Substitutions in a minibinder against a nuclear transport factor 2 family protein

The target is a nuclear transport factor 2 family protein from Actinomycetes: MQPTNDDTVEITRVLSLLNHLMDDHEMDRLGECLTEDAFWDGTVFGFEPAIGLKAIVSVLSAEGHALAHHTTNFVISDGPGEEVHVRSKGLGLRADGSVVSVVFMDDLRHTADGWRISKHVIHVK

The starting design is a 73-residue minibinder: MSEVQKVLAEIIETSQEIMRIADELTRKLAKIADEGDKKAHPEVYEAGELLFDLKDATHKIKREAIELLEALS

Folding the sequences together gives this model.
């Protein structure tokens, strides 16, 4: 679906909140950013892919992910069905001082409680 | 409305229903993963990937059908 300008502001807020929750290890709050049926593909970093919020929390809680996540360069477009698609750049700052650059491919759905990520795919480049 | 335009409208409507069904099936897979026993079920991930592939392909078909219908309007 095509997003409105107000949708794009809220979608950007949800994607920013995801990074804060991950960086602060507040994995029990990921339902504020993800749907119950969300798909998470972090296989580029050796994570198992996960379907479902509980499985995603389990994968991320067992983690070796970056200390800090920054997302920029949002391109928000028509997504499948009633979803909106977002392509963005991510920077991961690691404990050893190295930086990882990624591309995020996200689909988001508007739920009764607001916008939520239904699909999160991480690519290296 | 021509017969081709009617078929294109049906393609668009059918594509919407396929993607809705794919979402329903994805919710079933997420519930299985959530309620599963202590062992991993890699078949759940593989089935989920099939549903996302179906959804992505159907989305492309819907966009192309809309474009063709608009060109004929």

Two binder helices lie across the target's strands and loops. Binder A30, Y45, E49 and F52 meet a largely nonpolar patch formed by target F39, P49, A50 and I51. Binder D23, K55 and D56 form salt bridges with target R109, E83 and K119, respectively, while binder M19 and H59 cover the target stretch from D78 to G81. All structures and binding changes described here are computed, not measured. Each step starts from the best design so far, called the parent.

Step 1, A to G at position 30, is predicted to reduce affinity. The parent's alanine rests against target D37 and I51, and the variant cannot be placed reliably on the target. Losing the methyl group may both leave a gap and loosen the first helix.

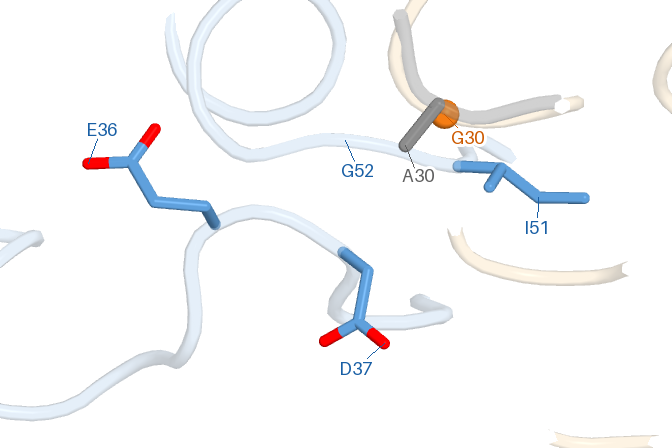
A to G at position 30 near target D37 and I51, with the old side chain gray, the new one orange and target residues blue. Only one of the repeated predictions is pictured each time, with dashes for its possible hydrogen bonds; only those that persist from model to model count as bonds in the text.

Following step 2, K to E at position 55, the binder is predicted to bind far more weakly. This second-helix lysine contacts target P80 and pairs with E83, despite lying near R109. The variant has no dependable pose, plausibly because glutamate turns attraction to E83 into repulsion.

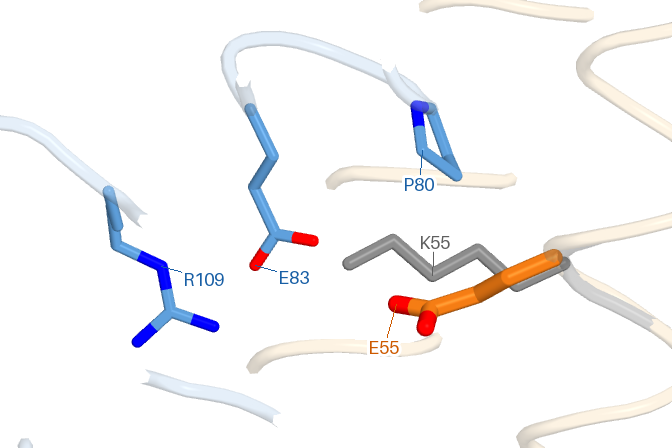
K to E at position 55, overlaid on the parent's pose, with target P80, E83 and R109.

Under step 3, K to F at position 55, modelled binding is far worse. Again the binding mode is uncertain. Phenylalanine is uncharged, so the two substitutions together suggest that losing the salt bridge to target E83 is costly even without added repulsion.

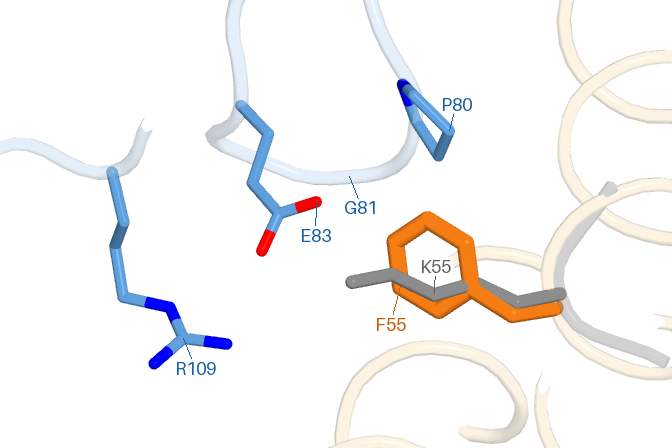
K to F at position 55, overlaid on the parent's pose, with target P80, G81, E83 and R109.

Step 4 combines Y to F at position 45 with G to N at position 48, and predicted affinity declines steeply. In the parent's second helix, Y45 lies against target P49 and A50, and G48 grazes target I51. The variant yields no trustworthy arrangement, and this step cannot separate the two substitutions. The starting design remains the parent.

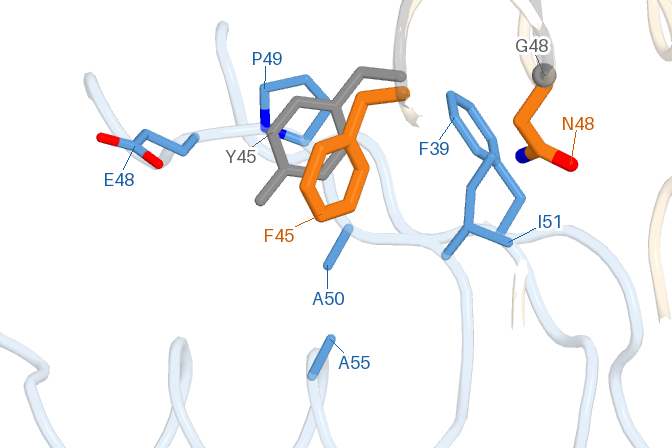
Y to F at position 45 and G to N at position 48, overlaid on the parent's pose, with target F39, P49, A50 and I51.

After step 5, T to I at position 26, predicted binding is better than the parent's. Threonine in the first helix only brushes target D37 and I51, whereas isoleucine packs against D37. The larger side chain probably fills the space better, and it also favors a helix. I26 is carried forward.

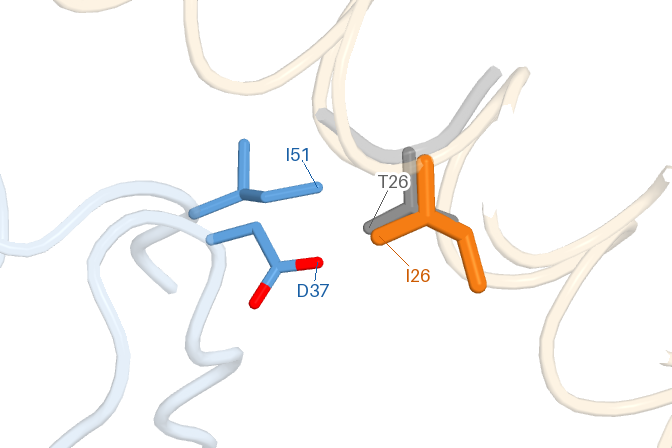
T to I at position 26, with target D37 and I51.

Step 6, Y to F at position 45 alone, is computed to be affinity-neutral, and the parent stays. The ring keeps its contact with target P49 and adds F39, so the hydroxyl appears dispensable. This points to asparagine at position 48 as the likely problem in step 4, although the parent has since changed.

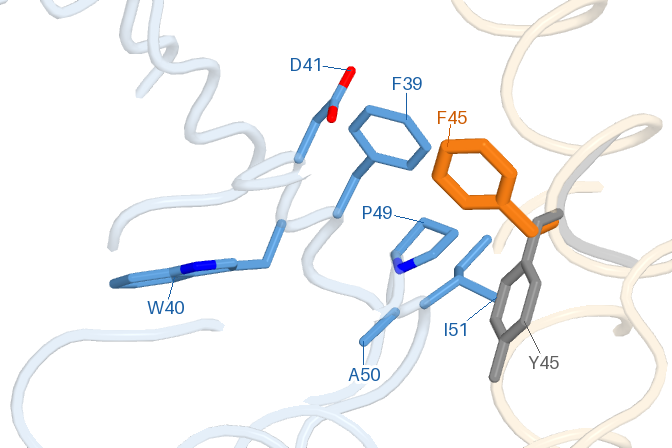
Y to F at position 45, with target F39, P49, A50 and I51.

Following step 7, I to T at position 21, the binder is expected to bind about as strongly as before. Neither residue makes a lasting target contact from this first-helix position, and I21 is retained.

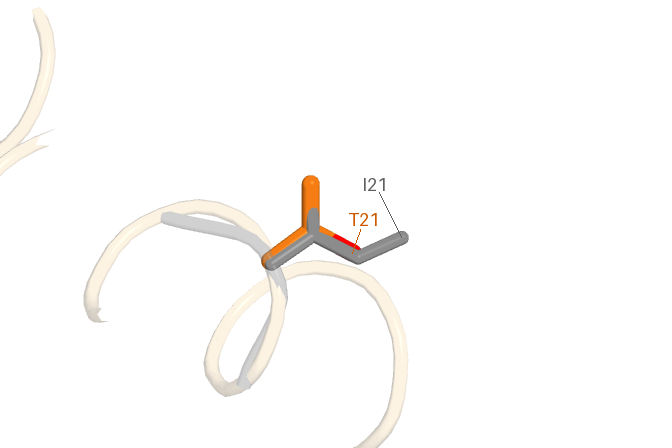
I to T at position 21, with no target residue near enough to draw.

Under step 8, I to A at position 26, predicted binding is worse. Alanine only skims target D37 and I51, as threonine did. Binder L29 gains contact with target I51, and a like-charge approach between binder D34 and target E36 disappears, but these apparently do not repay the lost packing. I26 stays.

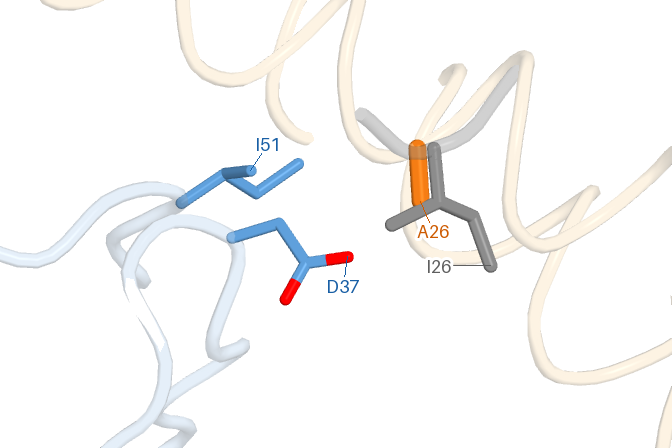
I to A at position 26, with target D37 and I51.

Step 9, E to D at position 49, shows no real departure from the parent's predicted affinity. The shorter second-helix side chain loses most of its contact with target F39 but also escapes the negative charge of target D41. The effects may cancel, and E49 is kept.

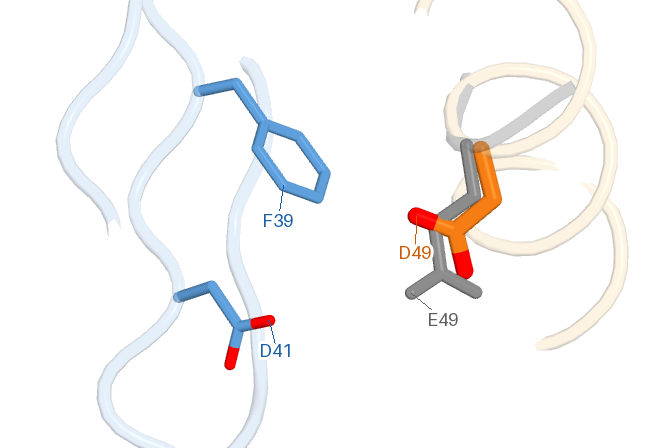
E to D at position 49, with target F39 and D41.

After step 10, Y to M at position 45, modelled binding is on par with the parent's. Where tyrosine contacts target P49, flexible methionine also reaches F39, A50 and I51, and binder E49 no longer sits near target D41. The broader contact brings no evident benefit, so Y45 remains.

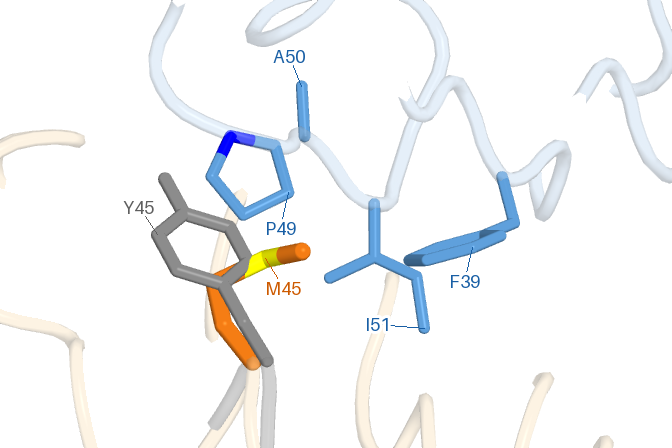
Y to M at position 45, with target F39, P49, A50 and I51.

Under step 11, F to H at position 52, predicted affinity moves sharply upward. Both rings reach from the second helix to target F39 and K119, so the contacts alone do not explain the gain. A smaller, more polar ring may better suit this border between an aromatic and a charged residue. H52 joins the parent.

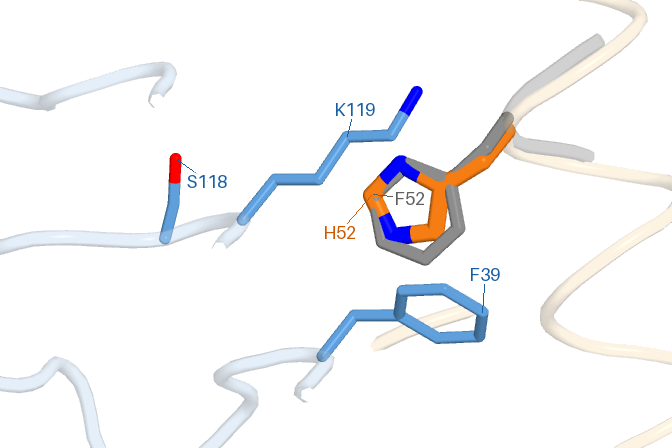
F to H at position 52, with target F39, S118 and K119.

Step 12, P to K at position 42 with G to A at position 48, is predicted to enhance affinity. Position 42 has no stable target contact before or after. A48 packs against target F39 and I51, which glycine hardly reaches, and binder Y45 gains contact with I51. Replacing proline and glycine may also steady the second helix. Neither substitution can be credited alone, and both are carried forward.

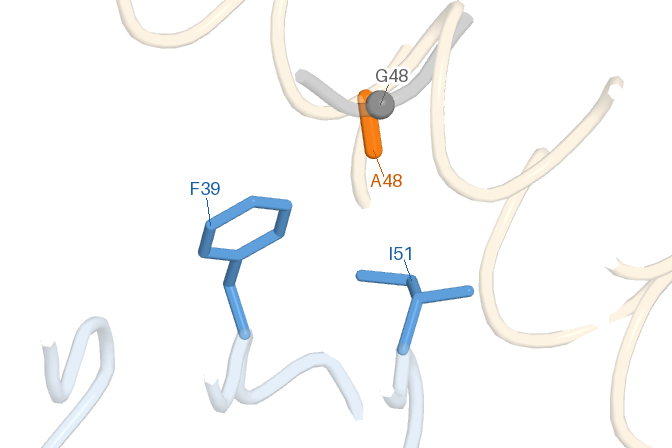
G to A at position 48, with target F39 and I51.

Following step 13, A to L at position 33, the binder is predicted to bind far more weakly. Alanine in the first helix scarcely meets target I51, whereas leucine packs against it, and binder Y45 loses its own contact with I51. The added bulk probably crowds an occupied patch. A33 is retained.

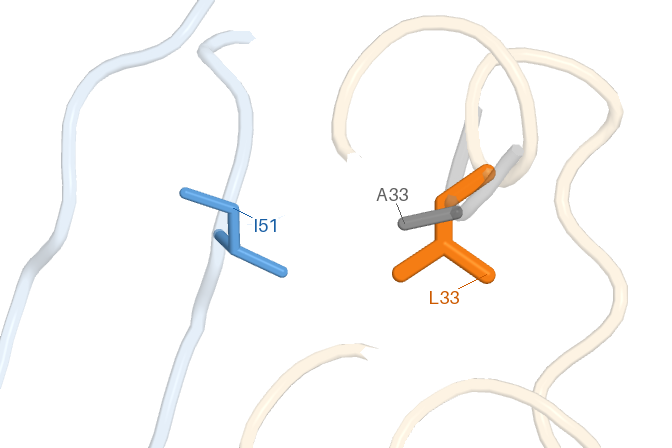
A to L at position 33, with target I51.

Under step 14, D to L at position 23, computed binding is worse. The first-helix aspartate pairs with target R109 while lying near the like charge of E83. Leucine makes only glancing contact with target D37 and R109. Binder K55 gains a salt bridge to target D107 and is no longer close to R109, yet a nonpolar residue at position 23 seems ill suited to these charged surroundings. D23 stays.

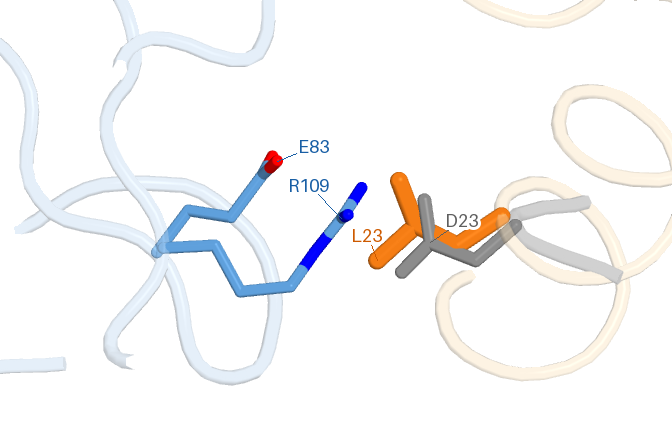
D to L at position 23, with target E83 and R109.

Step 15 pairs R to Y at position 27 with Y to T at position 45, with essentially no departure from the parent's predicted affinity. Tyrosine in the first helix contacts target D37 as arginine does. Threonine keeps target P49, A50 and I51, but both it and binder A48 lose F39. Both positions appear tolerant, though opposing effects cannot be excluded, and neither substitution is kept.

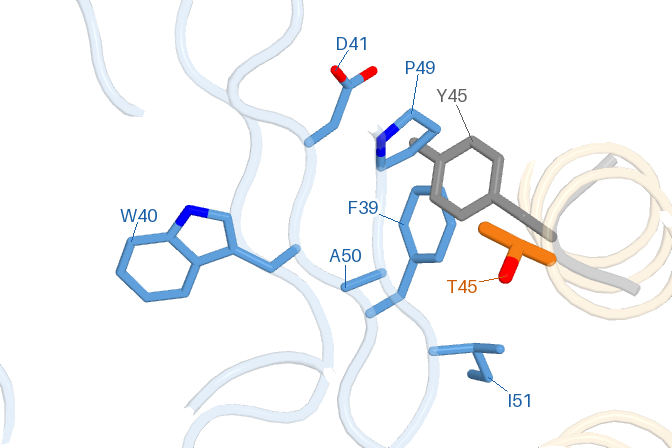
Y to T at position 45, with target F39, P49, A50 and I51.

After step 16, D to K at position 23, predicted binding is level with that of the parent, which is retained. Lysine gives up the salt bridge to target R109, lies against that residue despite their like charges, and pairs with target E82 instead. Binder R63 loses a salt bridge to target D78. Taken with step 14, this suggests that either charge serves at position 23 if it finds a partner.

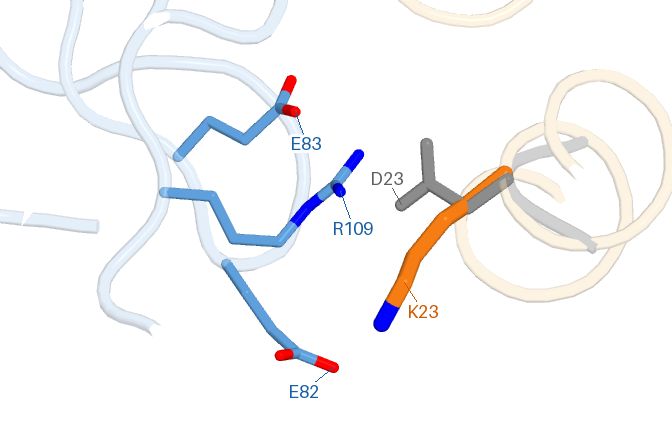
D to K at position 23, with target E82, E83 and R109.

Under step 17, V to A at position 44, predicted affinity moves upward. Both residues touch target I51 only lightly, and the salt bridge from binder R63 to target D78 is lost, so the contacts do not account for the gain. Alanine's stronger helical preference may help the second helix. A44 is carried forward.

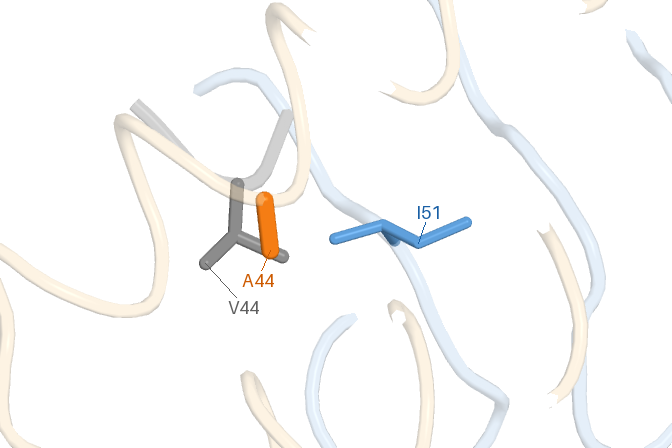
V to A at position 44, with target I51.

The best design carries I26, K42, A44, A48 and H52, has a confidently modelled interface, and is predicted to bind far better than the start: MSEVQKVLAEIIETSQEIMRIADELIRKLAKIADEGDKKAHKEAYEAAELLHDLKDATHKIKREAIELLEALS

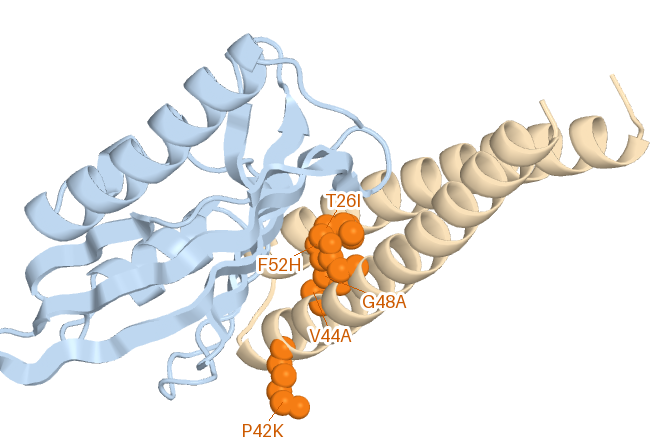
The final complex, with the target pale blue, the binder pale orange and side chains that differ from the start as orange spheres.

Against this target, the predictions favor closely fitted packing around target D37, F39 and I51. That means isoleucine at binder position 26 and alanine at 30 and 33, with alanine at 48 supported only in combination with lysine at 42. Alanine is also preferred to valine at 44. Toward the charged part of the site, they strongly favor histidine over phenylalanine at 52, beside target F39 and K119, and lysine at 55, opposite target E83. Position 23 accepts aspartate or lysine, position 45 tolerates several side chains, and position 49 takes either acid. Binder M19, D34, H41, D56 and H59 also line the final interface, but their preferences are untested. The predictions disfavor glycine at 30, alanine at 26, leucine at 23 or 33, glutamate or phenylalanine at 55, and probably asparagine at 48.